Client: How does a small protein grip a helical surface that mixes oily side chains with positively charged ones? My target is a DUF2247 family protein from Bacillus subtilis, or possibly one domain of it.

Target sequence: MKIALNTFKVHHVNDDWKTLYVGLKQGWINKIEVMNYAVEYLMNHPGVHQEEVLELAWGDKDDIEEAILNILRVEENSFYAIEKRKWRYVILLEVKSNYSDHAMELLSKLAEVYADMNYPKRYGGFYSLSSF

Starting minibinder: NDLLEFLRSTNMKPILQDFFDSVVGVPAAQAGESGEEFNEEDLELDLDDIDFDNLDEDTAKKLAKKFVDFLDKAEAQ

A model of the two together, with the target as the first chain:
Amino acid sequence: MKIALNTFKVHHVNDDWKTLYVGLKQGWINKIEVMNYAVEYLMNHPGVHQEEVLELAWGDKDDIEEAILNILRVEENSFYAIEKRKWRYVILLEVKSNYSDHAMELLSKLAEVYADMNYPKRYGGFYSLSSF
Amino acid sequence: NDLLEFLRSTNMKPILQDFFDSVVGVPAAQAGESGEEFNEEDLELDLDDIDFDNLDEDTAKKLAKKFVDFLDKAEAQ
Repeated sequence: MKIALNTFKVHHVNDDWKTLYVGLKQGWINKIEVMNYAVEYLMNHPGVHQEEVLELAWGDKDDIEEAILNILRVEENSFYAIEKRKWRYVILLEVKSNYSDHAMELLSKLAEVYADMNYPKRYGGFYSLSSF
Repeated sequence: NDLLEFLRSTNMKPILQDFFDSVVGVPAAQAGESGEEFNEEDLELDLDDIDFDNLDEDTAKKLAKKFVDFLDKAEAQ
């Protein structure tokens, strides 16, 4: 399952580097979404010279998850569960928006989403961005 | 229909319970001052009373409606 980061904006939920970390770890976003976020981050924060942000914007970083943790400077366990619940809420809002008039498709999609959340696939490549 | 057979073969009850529990936990971090307006009417469709092995289309529609209404309420807060 792939979810665009713009989905957070559509549903008026804040997204930040924690959002990217969890989304990447769960396989809901890919490297391109992280690169685009880093570019926008630099545009919105003139004077930022943090190497990790520049490397992510350039798209040349091998360990993207480590780079994000270095930007955050906090332990994963301090935010992961809370941010994953925020992701779950946004995903459920997106399912509602896409299937509210199709009851059995809605319930079927909920089962699919539940499986993705509890049994994440490997990072990258296996899922398309058009899964919604 | 194929979707109804899928839903019957899937263990939907714990899936729906988990989603209902998780939505309540995210938007409702406030104290219990909203106790005058309890959500008992929103929970009238008791998942324990539903025969998921023989789920019919009308019950599936009620479940989907209940889920949508629950999210609409959470979103309005």

Consultant: It has to bury nonpolar surface without stranding charges away from water. Your binder lays helix 1 against target M104, L107 and S108, helix 2 along R88 and Y114, and helix 3 across L92, K96 and A103. Each effect here reflects how a prediction rates the interface, so structures and outcomes are computed rather than measured. Every trial is compared with the baseline, the best design so far.

Client: What does L7A+F19K do?

Consultant: The modelled interaction gets much weaker. L7 covers target M104 and L107, while A7 holds no steady contact. F19 sits among target R88, L92, L110, Y114 and M117, but K19 only grazes target H45 and V48 in a different pose. Losing two large hydrophobic side chains probably costs the binder its seat.

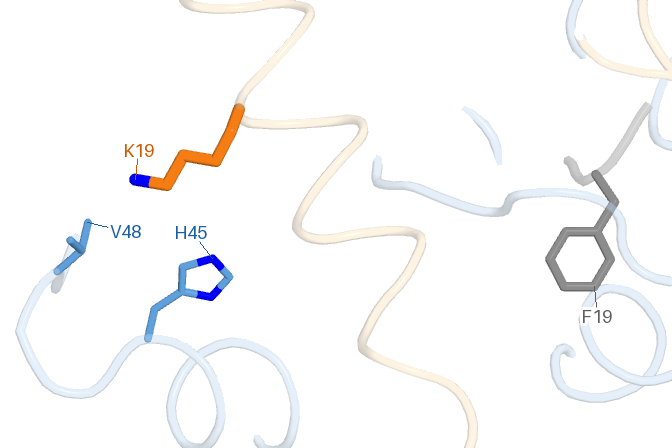
F19K near target H45 and V48, with the old binder overlaid on the new pose, the old side chain gray, the new one orange and target residues blue. Dashes in these pictures mark polar contacts in a single prediction; the description keeps to bonds found in a majority of the models.

Client: And A60F+E75Q, on helix 3?

Consultant: That strengthens the modelled interaction, and both edits enter the baseline. A60 hardly reaches the target, whereas F60 packs against target M104 and L107. Q75 keeps the contact with target L93 and trades a salt bridge to K96 for a hydrogen bond. Extra hydrophobic burial is a plausible cause, though neither edit is isolated.

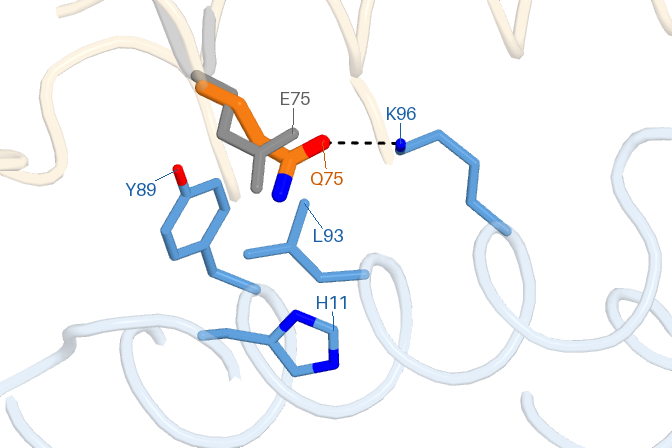
E75Q with target Y89, L93 and K96.

Client: What about L3F+F60W?

Consultant: The modelled interaction weakens sharply. F3 keeps target M104 and exchanges E105 for L107 and S108, while W60 adds A103. Meanwhile, binder L4 and L7 both lose target M104. Two bulkier side chains may crowd their neighbours off this patch.

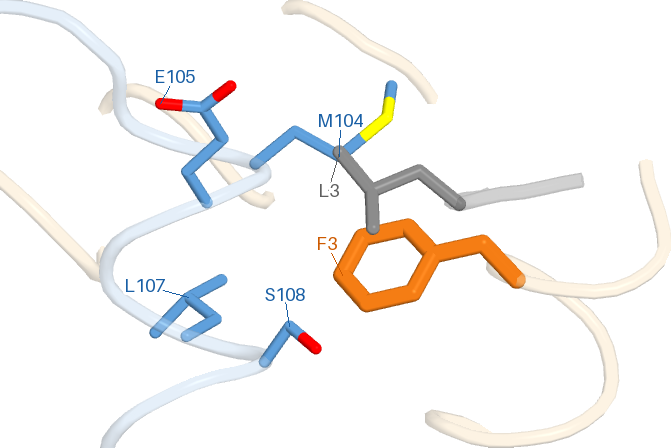
L3F with target M104, E105, L107 and S108.

Client: How does L3N+L7F fare?

Consultant: The modelled interaction stays about level, so the baseline stands. N3 gives up target M104 and E105 to hydrogen-bond with S108. F7 keeps target L107 and reaches L110, leaving M104 and S108. Helix 1 appears to swap one set of contacts for a comparable one.

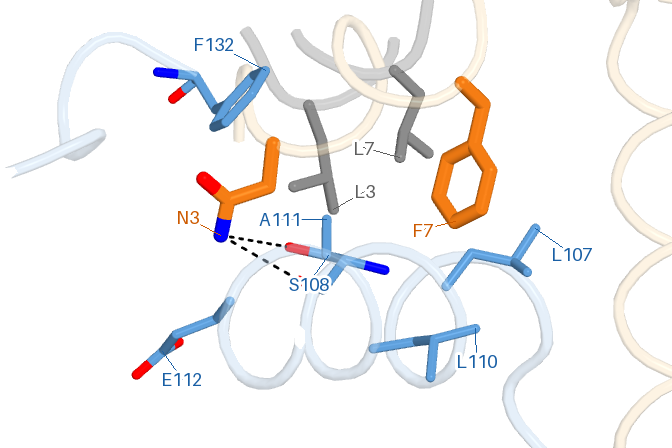
L3N+L7F near target L107, S108 and L110, with the old binder overlaid on the new pose.

Client: What follows from V23I+Q75F?

Consultant: A far weaker modelled interaction, with no reliable placement of the binder. In the baseline, V23 touches target Y89, and Q75 meets L93 and K96. Phenylalanine cannot keep the hydrogen bond to K96, and isoleucine adds bulk, but either explanation is conjecture.

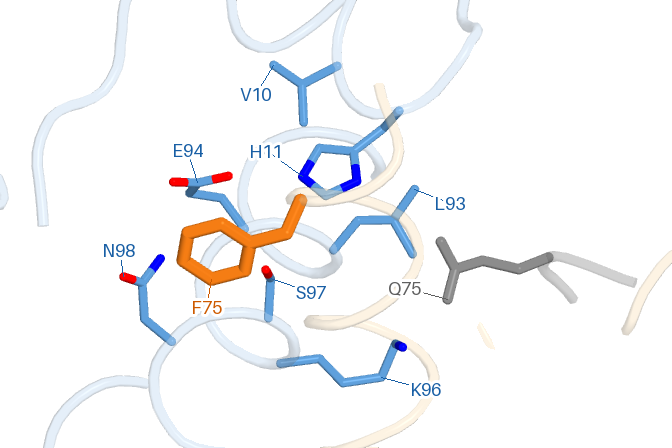
Q75F near target L93 and K96, with the variant overlaid on the baseline pose.

Client: Suppose the edits are F6K+F19Y.

Consultant: Little changes in the modelled interaction, and neither is kept. K6 replaces packing on target S108 and A111 with a hydrogen bond to S108. Y19 still contacts target L92, L110, Y114 and M117, loses V113 and hydrogen-bonds to the target backbone. Unlike lysine, tyrosine preserves the ring, which may be what this pocket needs.

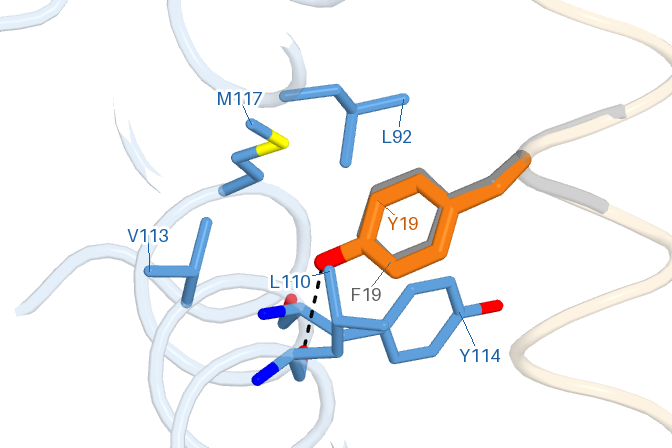
F19Y with target L92, L110, V113, Y114 and M117.

Client: And L7D+K61E?

Consultant: The modelled interaction becomes much weaker, and the pose is uncertain. Baseline L7 lies on target M104, L107 and S108, and K61 on A103. A carboxylate is costly to bury, so D7 is a reasonable suspect, although the charge reversal at 61 could also matter.

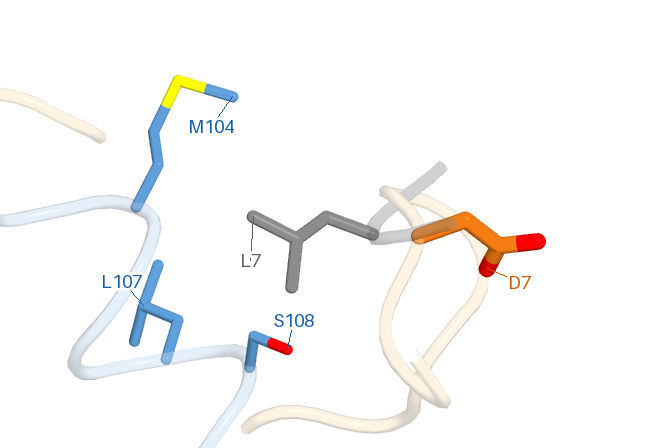
L7D near target M104, L107 and S108, with the variant overlaid on the baseline pose.

Client: What happens with F6I+I15Y?

Consultant: The modelled interaction falls steeply, leaving no trustworthy pose. Baseline F6 and I15 share target A111, with F6 also on S108 and I15 on Y114. Tyrosine may be too large for the space beside that alanine, but the evidence cannot separate the edits.

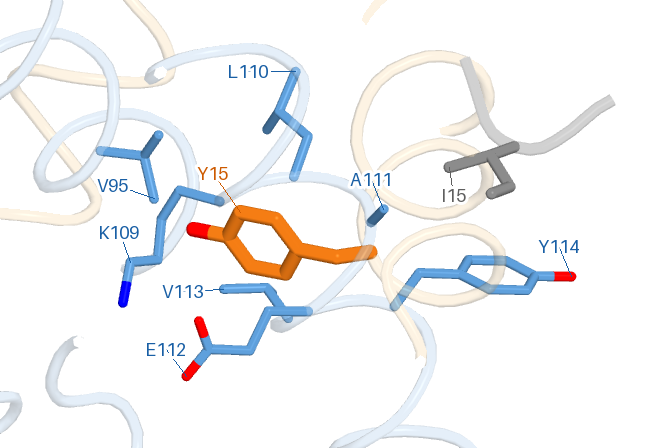
I15Y near target A111 and Y114, with the variant overlaid on the baseline pose.

Client: How about K61F+L71I?

Consultant: Much weaker in the model, with the binder's position unresolved. K61 normally rests on target A103, and L71 on L92, L93 and K96. Isoleucine branches closer to the backbone than leucine and may fit differently, while F61 replaces a flexible, charged chain with a rigid ring.

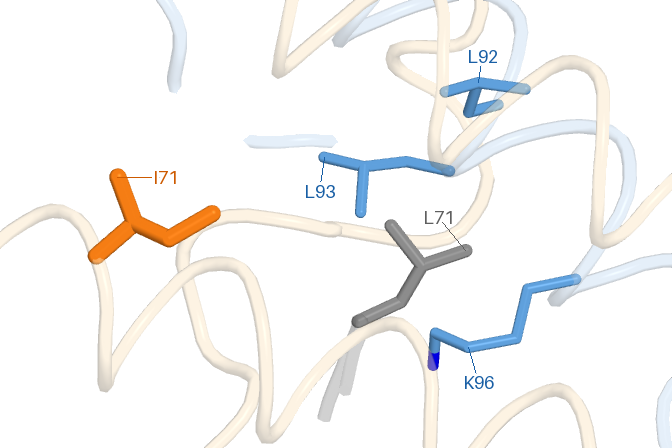
L71I near target L92, L93 and K96, with the variant overlaid on the baseline pose.

Client: What does I15L+Q75M give?

Consultant: A large drop in the modelled interaction, and no dependable pose. Leucine alters the shape presented to target A111 and Y114, and methionine is a poor hydrogen-bond partner for target K96. The baseline contacts don't explain why such modest edits cost so much.

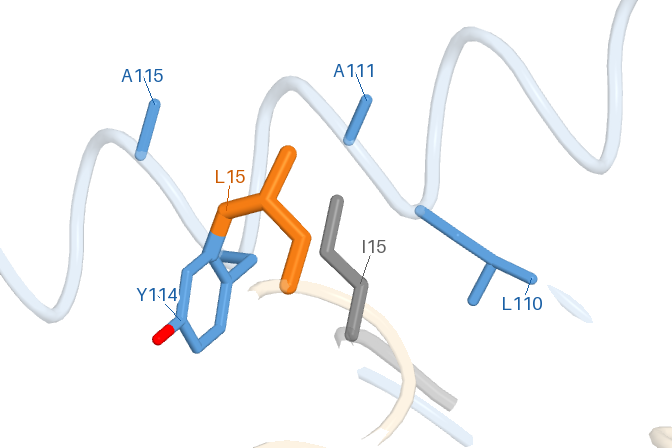
I15L with target L110, A111 and Y114.

Client: And V26E+D72Q?

Consultant: The modelled interaction gets far weaker, and the prediction settles on no clear arrangement. Baseline V26 packs against target R85, K86 and Y89, while D72 forms a salt bridge with K96. Glutamine removes that charge pairing. Glutamate might seem suited to basic neighbours, but valine may be serving their nonpolar stems and the tyrosine ring.

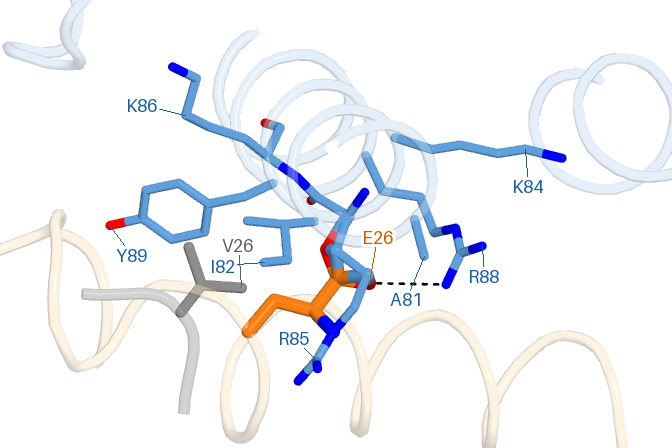
V26E with target R85, K86 and Y89.

Client: What is the effect of D18S+D21F?

Consultant: The modelled interaction is essentially unchanged, so the baseline stays. D18 packs on target Y114, which S18 only brushes. Position 21 skims target R85 as either residue. Both seem peripheral, and the added ring finds little to cover.

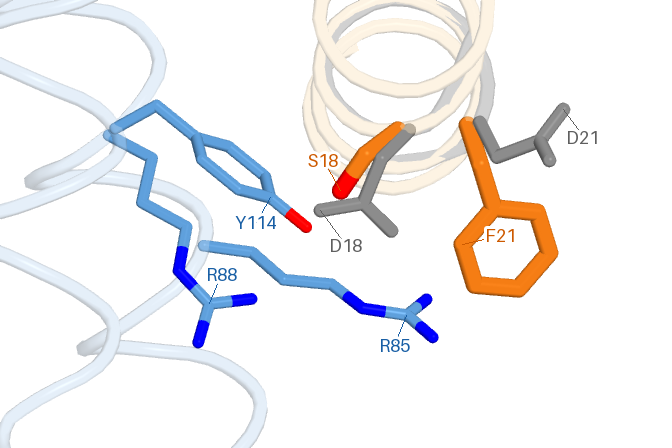
D18S+D21F with target R85, R88 and Y114.

Client: What about I15M+A64E?

Consultant: This pair greatly weakens the modelled interaction, and no pose is convincing. Baseline A64 nestles against target A103 and L107, where glutamate would bring bulk and charge to a nonpolar spot. Methionine also reshapes the contact with target A111 and Y114, so either could be responsible.

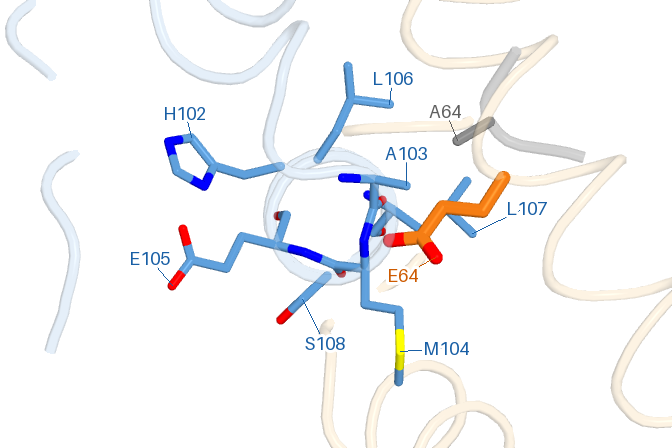
A64E near target A103 and L107, with the variant overlaid on the baseline pose.

Client: How does S22D+A28K turn out?

Consultant: The modelled interaction gets stronger, and both edits join the baseline. S22 has a backbone hydrogen bond to target R85, whereas D22 packs against R88 and forms a salt bridge with it. Position 28 has no steady target contact before or after. The new charge pair is the likelier cause, though an indirect effect of K28 remains possible.

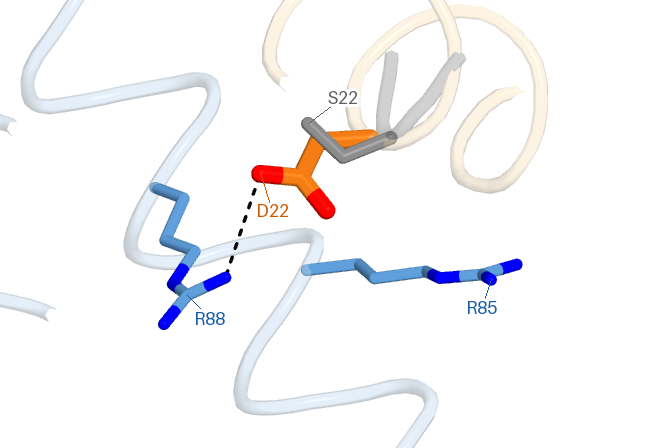
S22D with target R85 and R88.

Client: And K61L+F67M?

Consultant: The result is a much weaker modelled interaction. L61 scarcely meets target A103, which K61 packs against. M67 keeps target L110 but exchanges L92 for L107. Binder F19 also loses target M117, and V23 loses Y89, suggesting that the disturbance spreads to helix 2.

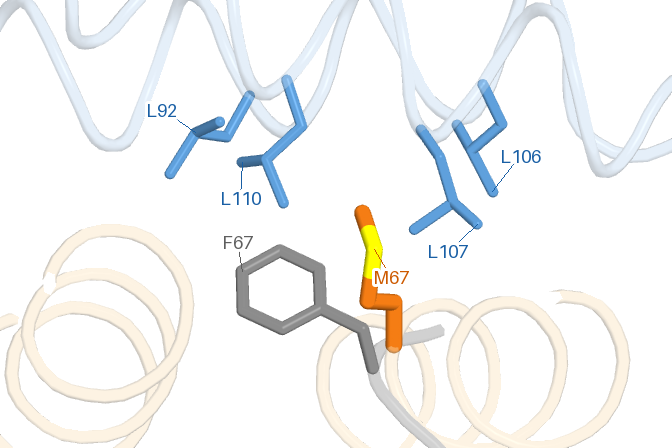
F67M with target L92, L107 and L110.

Client: What does L7F+Q30A do?

Consultant: It makes the modelled interaction far weaker. F7 touches the same target residues as L7, namely M104, L107 and S108, while A30 gives up most of the contact with K86. Binder L3, F6 and E57 each lose a contact too. L7F makes little difference when paired with L3N, so the cause may be Q30A, or a ring that fits poorly beside L3.

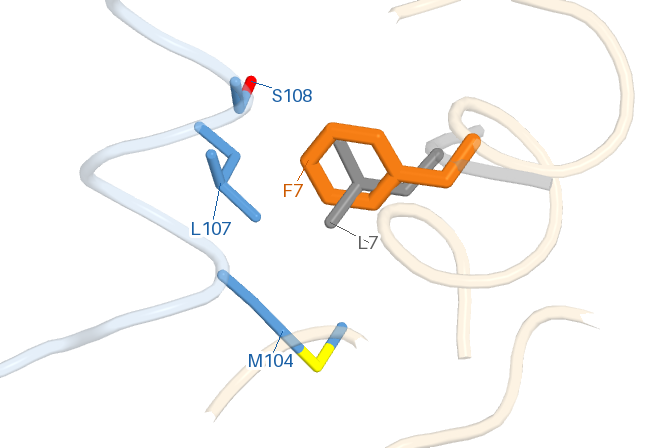
L7F with target M104, L107 and S108.

Client: Which design is best overall?

Consultant: The one carrying S22D+A28K+A60F+E75Q. Its modelled interaction is far stronger than the starting design's, and its interface is predicted with confidence.

Final sequence: NDLLEFLRSTNMKPILQDFFDDVVGVPKAQAGESGEEFNEEDLELDLDDIDFDNLDEDTFKKLAKKFVDFLDKAQAQ

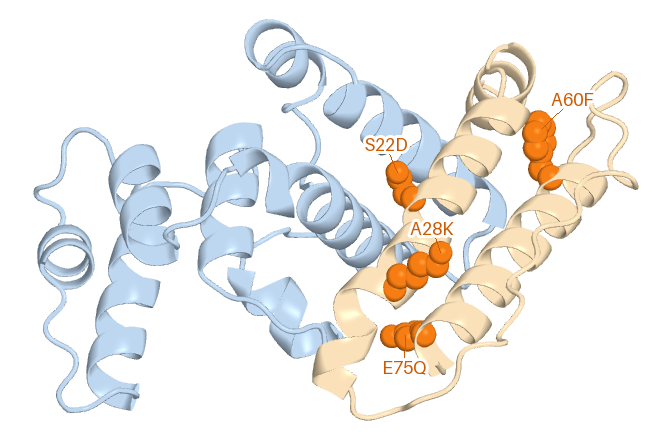
The final complex, with the target pale blue, the binder pale orange and side chains that differ from the start as orange spheres.

Client: So what does this target want from a binder?

Consultant: The predictions favor a close-fitting hydrophobic centre with polar partners around it, though paired edits leave individual contributions uncertain. Binder L3, L7 and F60 cover the patch around target M104, with a small A64 against A103 and L107. Position 19 suits an aromatic ring among target L92, L110, Y114 and M117, supported by binder F67 and L71. I15 is worth keeping against target A111 and Y114, since every pair that replaces it fares badly, as does every pair replacing K61.

Around that centre, the predictions favor aspartate at 22 for target R88, D72 and Q75 for target K96, and V26 and Q30 beside target K86. Positions 6, 18 and 21 look more tolerant. They argue against charges at 7, 19 or 64, enlarging 3 and 60 together, and a nonpolar side chain at 75.